Client: The target is a bacterial dienelactone hydrolase domain-containing protein.

Target sequence: MSTTAIVTFASEAGQAKGHLARPGKGVPGIIVLQEWWGLVPHIRDVTGRFAALGYLALAPDLYHGKSTLEAAEAEHLMKGLDWGRAAKEIAGAVKYLREVEGATRIGVTGFCMGGALTVIAAAQPGVDAYVAFYGFPPAGAAPLEKIMAPGLIFFGEREEYFSVPDAQAFAEAQRKRGCELEVIVYPGAGHAFFNNTRPEAYREDASNYAWRRTLEHFGRHLRLG

Starting minibinder: GLARLKERLLRRAARAYERGDRALAERIAERLERIAARLSEKLARDVRRQLAFVRRLFDRGDYERAQGYVEWLIEIIVNYLRRNPDRLRRERRR

Consultant: All structures and outcomes here are computed predictions, not measurements.

Client: The binder's Phe53 rests against target Asn196 and Thr197. With F53L, would you predict a stronger or weaker binder?

Consultant: Neither; comparable to before. Leucine keeps Thr197 but misses Asn196, and binder Arg49 loses its salt bridge to target Glu200. The starting design remains the template.

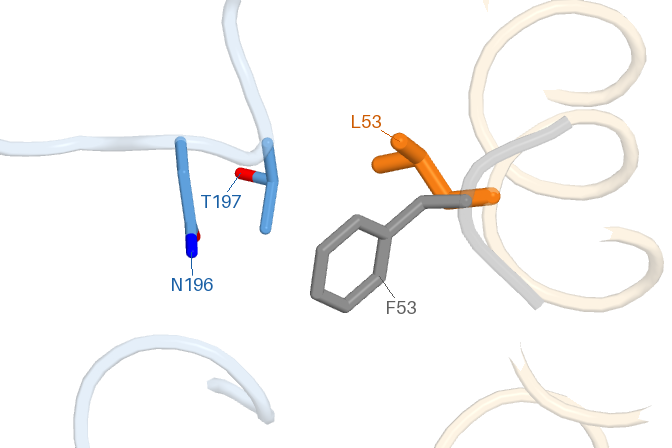
F53L near Asn196 and Thr197, with the old side chain gray, the new one orange and target residues blue. Only one of the repeated predictions is pictured each time, with dashes for its possible hydrogen bonds; only those that persist from model to model count as bonds in the text.

Client: Binder Tyr69 lies against target Pro41 and Thr197. Is Y69Q predicted to bind more tightly or more loosely?

Consultant: More loosely. The mutant has no reliable placement, perhaps because flexible glutamine cannot replace a broad ring.

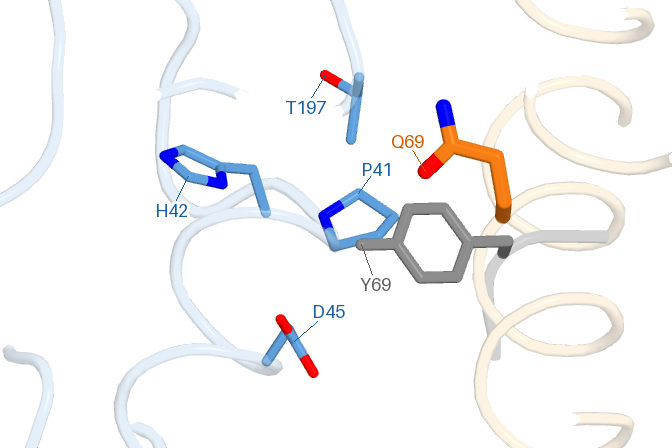
Y69Q near target Pro41, His42, Asp45 and Thr197.

Client: Does Y69F, at the same spot, improve the modelled fit?

Consultant: No, predicted binding worsens, and the placement is again uncertain. Phenylalanine keeps the ring, so the hydroxyl seems to matter too.

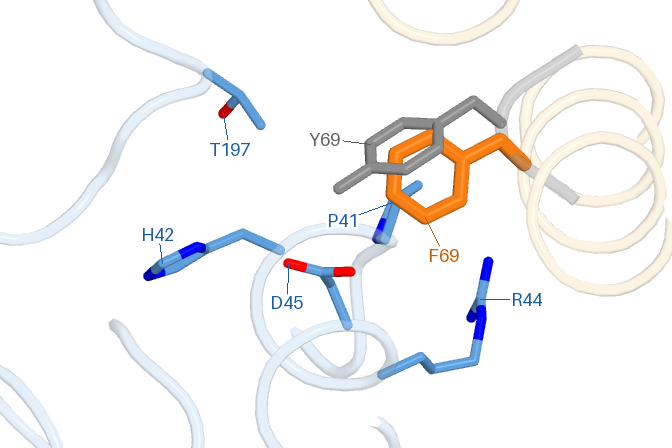
Y69F near target Pro41, Asp45 and Thr197.

Client: Binder Tyr80 leans on target Glu70. Does Y80R push predicted affinity up or down?

Consultant: Up, by a lot, making this the template. Arginine keeps the contact and adds a salt bridge, so a positive charge probably suits this carboxylate better. Binder Leu43 now touches Glu70 too, while binder Arg83 gives up its bridge to it.

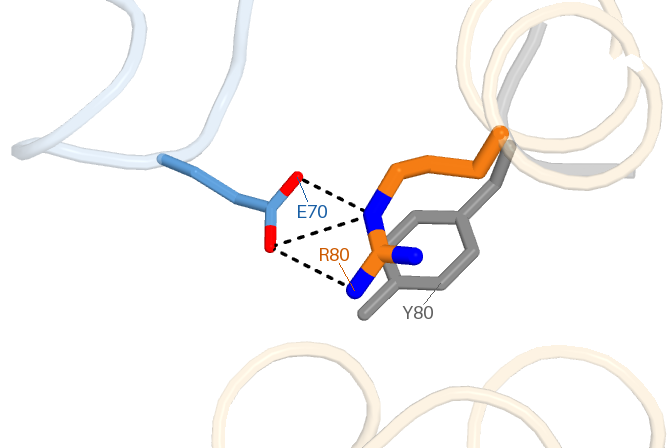
Y80R beside target Glu70.

Client: Binder Tyr69 now touches target Pro41, Asp45 and Thr197, and hydrogen-bonds to Asp45 and the His42 backbone. Would Y69F be stronger or weaker here?

Consultant: Far weaker, as predicted, with no dependable pose. Removing the hydroxyl rules out those hydrogen bonds, which likely anchor the ring.

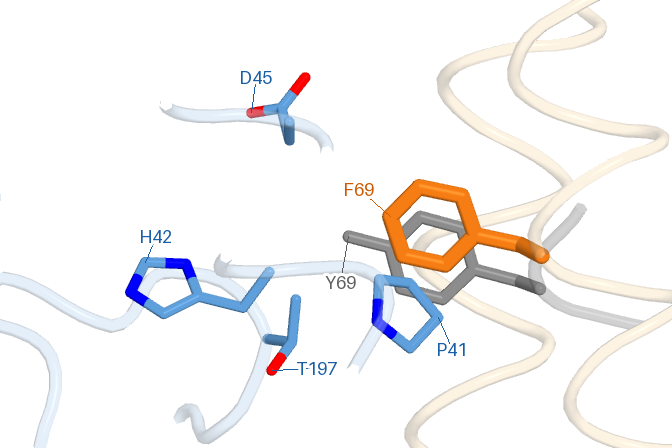
Y69F near target Pro41, His42, Asp45 and Thr197.

Client: Would F53Y, at the ring contacting target Asn196 and Thr197, bind more tightly or more loosely?

Consultant: More loosely, by prediction. Tyrosine keeps both contacts, but binder Gln50 loses a hydrogen bond to Thr197. The added hydroxyl may disturb that neighboring interaction.

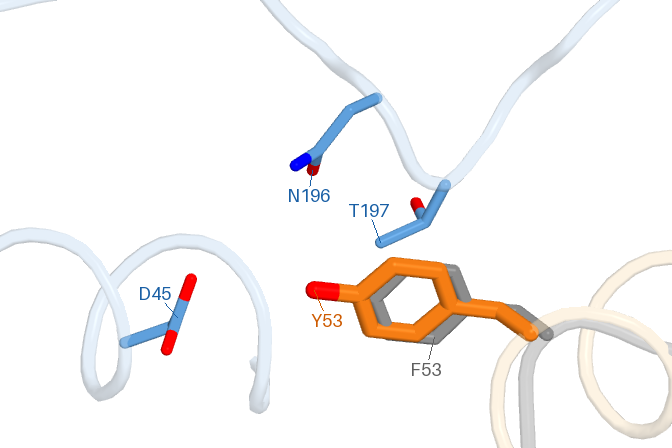
F53Y near target Asp45, Asn196 and Thr197.

Client: Binder Glu30, in the second helix, makes no lasting target contact. Does E30D improve the fit?

Consultant: No, predicted binding is unchanged. Aspartate keeps the charge and likewise stays clear of the target.

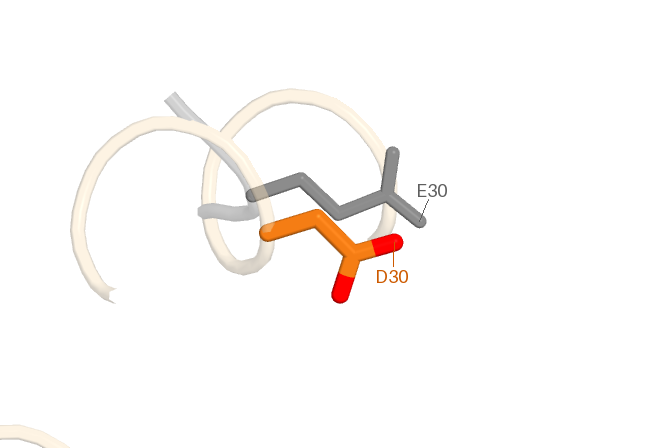
E30D, with no target residue close enough to draw.

Client: Binder Arg49 only grazes target Glu200. Does R49H move affinity up or down?

Consultant: Neither direction, the predictions suggest. Histidine settles against target Pro199, apparently too little gain to change the template.

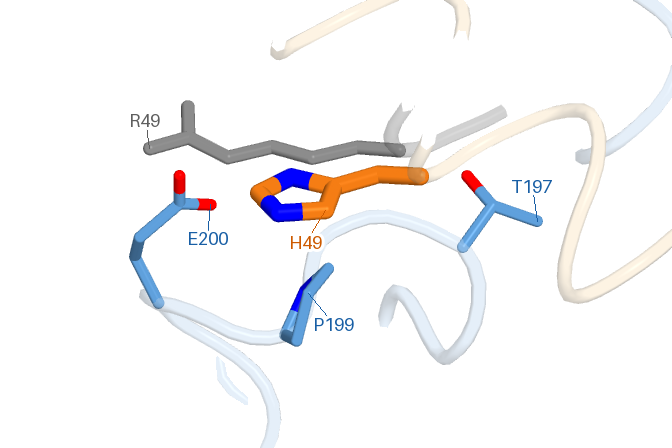
R49H near target Thr197, Pro199 and Glu200.

Client: S40H+R49M changes that arginine along with Ser40, a binder loop residue without steady target contact. Stronger or weaker?

Consultant: Stronger in the prediction, and both edits enter the template. His40 makes no steady contact either, while Met49 lies against target Pro199. Nonpolar packing on proline is a plausible reason, but neither edit appears alone, so the credit cannot be assigned.

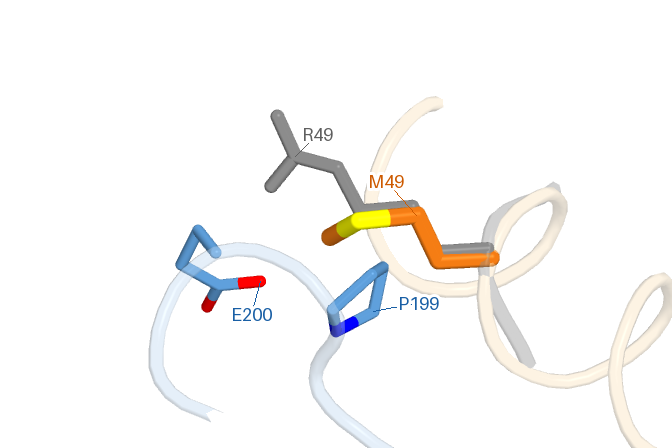
R49M near target Pro199 and Glu200.

Client: Binder Gln50 touches target Leu69 and hydrogen-bonds to Thr197, while binder Arg65 pairs with target Asp45. Does Q50N+R65K bind more tightly or more loosely?

Consultant: Far more loosely, by prediction, and no convincing complex forms. Both edits keep the general chemistry but shorten the reach; either or both could be responsible.

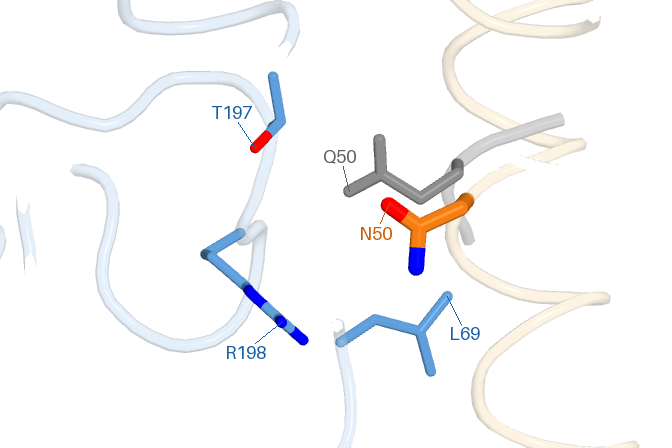
Q50N near target Leu69, Thr197 and Arg198.

Client: Y69F+R80W replaces the tyrosine bonded to target His42 and Asp45 and the arginine paired with target Glu70. Does it improve the fit?

Consultant: No, predicted binding worsens sharply, leaving the pose unresolved. Tryptophan cannot form the salt bridge, but Y69F is very damaging alone, so tryptophan's share is unknown.

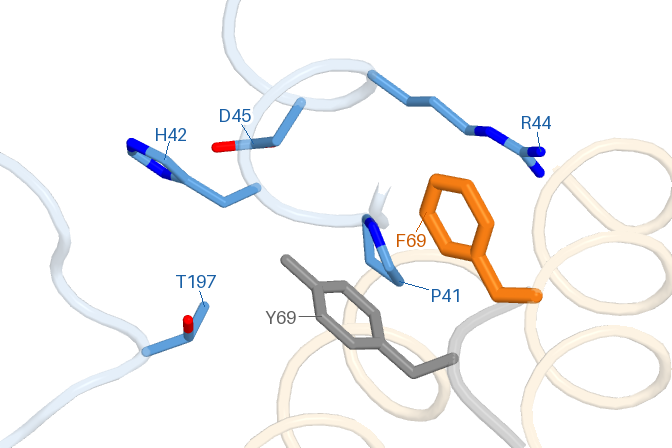
Y69F near target Pro41, His42, Arg44 and Asp45.

Client: And Y69L, at that same hydrogen-bonding tyrosine: affinity up or down?

Consultant: Steeply down, as computed, without a trustworthy placement. Leucine offers neither ring nor hydroxyl, and hydrophobic bulk alone seems insufficient.

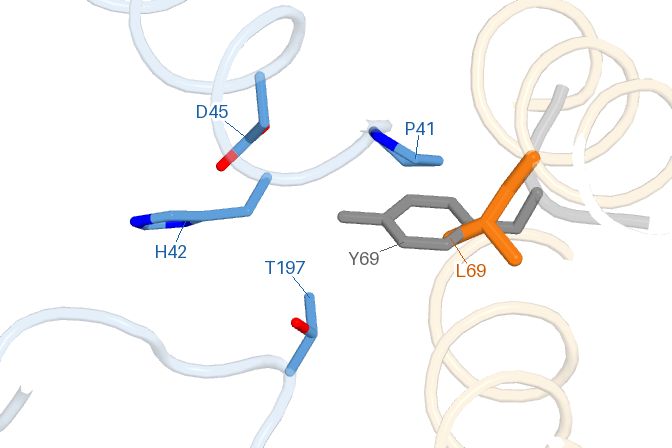
Y69L near target Pro41, His42, Asp45 and Thr197.

Client: Would R65P, at the fourth-helix arginine paired with target Asp45, be stronger or weaker?

Consultant: Much weaker in the prediction. Proline makes no steady contact, binder Tyr69 loses its hydrogen bonds to target His42 and Asp45, and binder Gln50 loses one to target Thr197. Besides removing the charge, proline may distort the helix.

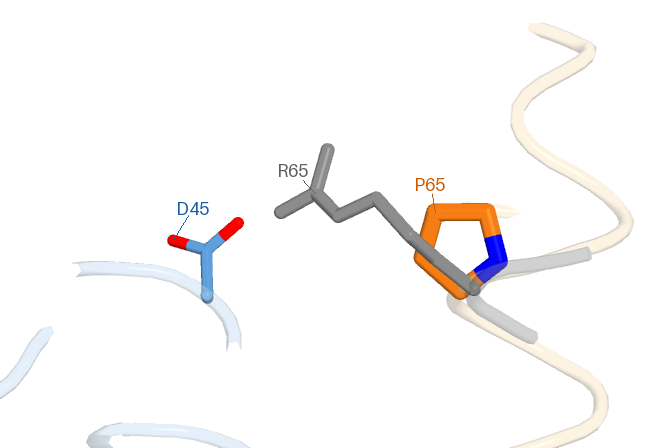
R65P beside target Asp45.

Client: Binder Phe53 still contacts target Asn196 and Thr197. On this template, does F53L bind more tightly or more loosely?

Consultant: More loosely, the predictions say. Leucine again misses Asn196, but now binder Gln50 loses a hydrogen bond to Thr197, and binder Tyr69 its bond to the target's His42 backbone. An edit's cost appears to depend on its surroundings.

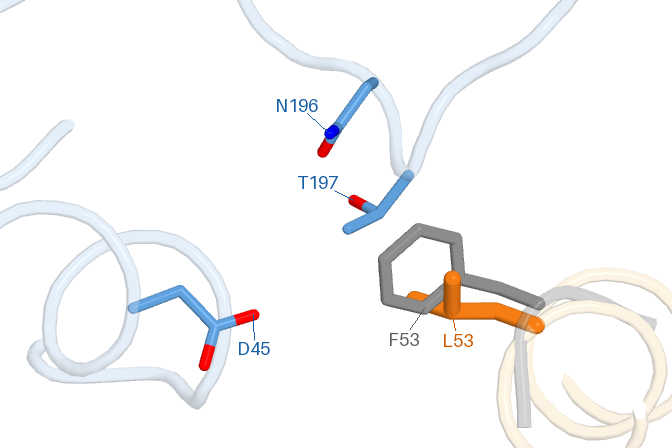
F53L near target Asp45, Asn196 and Thr197.

Client: Binder Met49 sits on target Pro199, and binder Ile76 on target Thr68. Does M49K+I76G improve the fit?

Consultant: No, predicted binding is far worse, and the docking is uncertain. Lysine brings charge to a nonpolar contact, while glycine removes packing and may loosen the helix. Their effects cannot be separated.

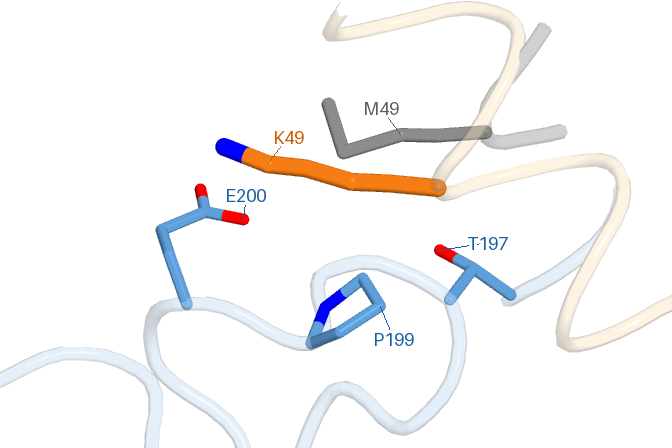
M49K near target Thr197, Pro199 and Glu200.

Client: Binder Asp46, in the third helix, presses on target Leu69. Does D46G push affinity up or down?

Consultant: Up, by prediction, and it joins the template. Glycine hardly reaches Leu69, so added contact cannot explain the gain. Removing a carboxylate beside a hydrophobic side chain may help.

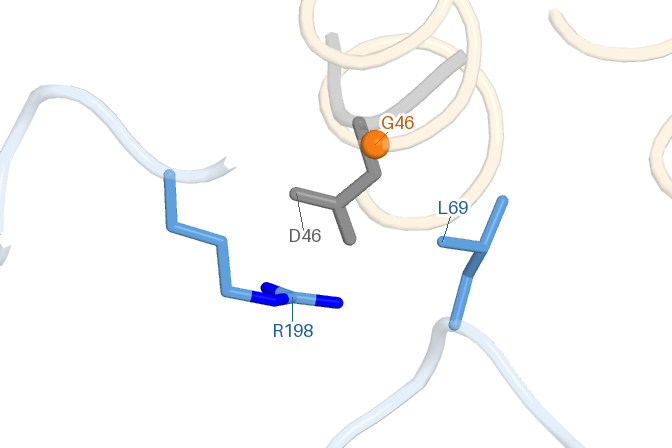
D46G near target Leu69 and Arg198.

Client: Binder Leu43 touches target Leu69 and Glu70, and binder Phe53 touches target Asn196 and Thr197. Is L43F+F53L stronger or weaker?

Consultant: Far weaker, as modelled. Phe43 keeps its partners, Leu53 misses Asn196, and binder Gly68 gains a backbone hydrogen bond to target Arg44. However, binder Met49 leaves target Arg198, and binder Gln50 loses its hydrogen bond to Thr197. F53L alone hurts the previous template, so Phe43 cannot take all the blame.

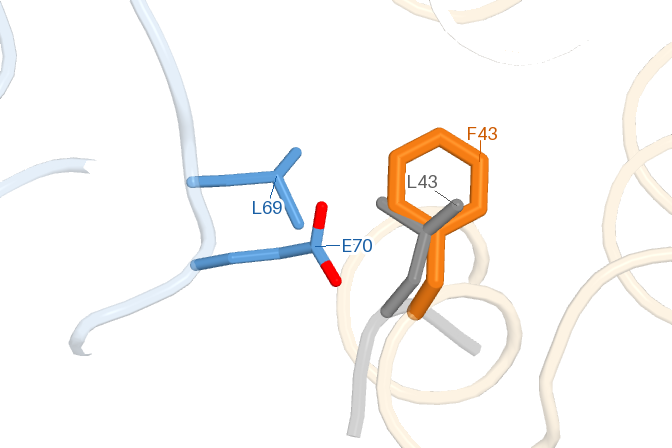
L43F near target Leu69 and Glu70.

Client: Would F53I, at that ring against target Asn196 and Thr197, bind more tightly or more loosely?

Consultant: More loosely, by prediction. Isoleucine reaches only Thr197, and the same Met49 and Gln50 contacts disappear. Phenylalanine's particular shape probably helps seat its neighbors against this target loop.

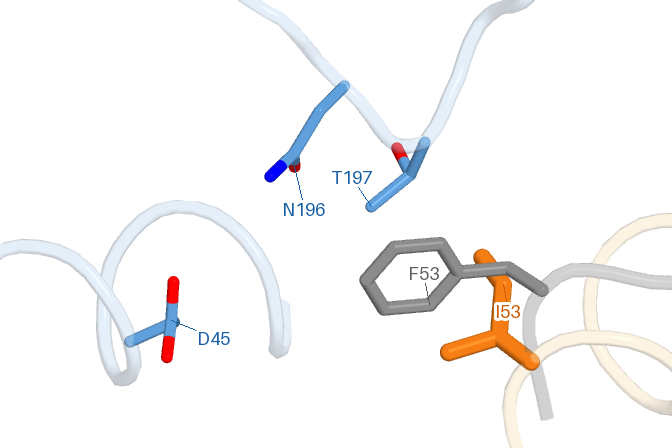
F53I near target Asp45, Asn196 and Thr197.

Client: Which design is best overall?

Consultant: The one carrying S40H+D46G+R49M+Y80R. It is predicted to bind far better than the start, with a confidently modelled interface.

Final sequence: GLARLKERLLRRAARAYERGDRALAERIAERLERIAARLHEKLARGVRMQLAFVRRLFDRGDYERAQGYVEWLIEIIVNRLRRNPDRLRRERRR

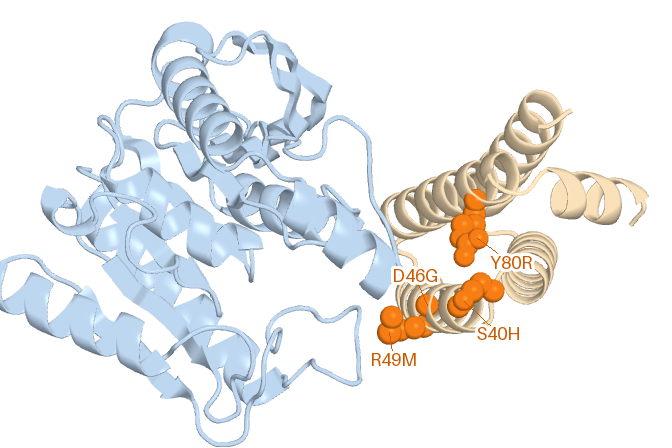
The final complex, with the target pale blue, the binder pale orange and the changed side chains as orange spheres.

Client: What does this target want from a binder?

Consultant: The predictions favor positive charges facing its acidic residues. On the binder's fourth helix, Arg65 meets target Asp45, Arg80 meets Glu70 and Arg83 meets Glu73. They favor tyrosine at binder position 69, with its ring on target Pro41 and Thr197 and its hydroxyl bonded to Asp45. Binder Trp72, never varied, covers target Val40, Pro41 and Leu69 and hydrogen-bonds to Ser67, while binder Ile76 rests on target Thr68.

On the third helix, they favor Phe53 against target Asn196 and Thr197, with Gln50 hydrogen-bonded to Thr197, and glycine over aspartate at 46. Binder Leu43 and Met49 supply packing against target Leu69 and Pro199 respectively, though neither one's contribution is isolated.

They argue against proline at binder position 65 and against every replacement tried for Tyr69. They also disfavor replacing Phe53 once Arg80 is in place and, with less certainty about which edit matters, shortening the side chains at 50 and 65 or combining lysine at 49 with glycine at 76.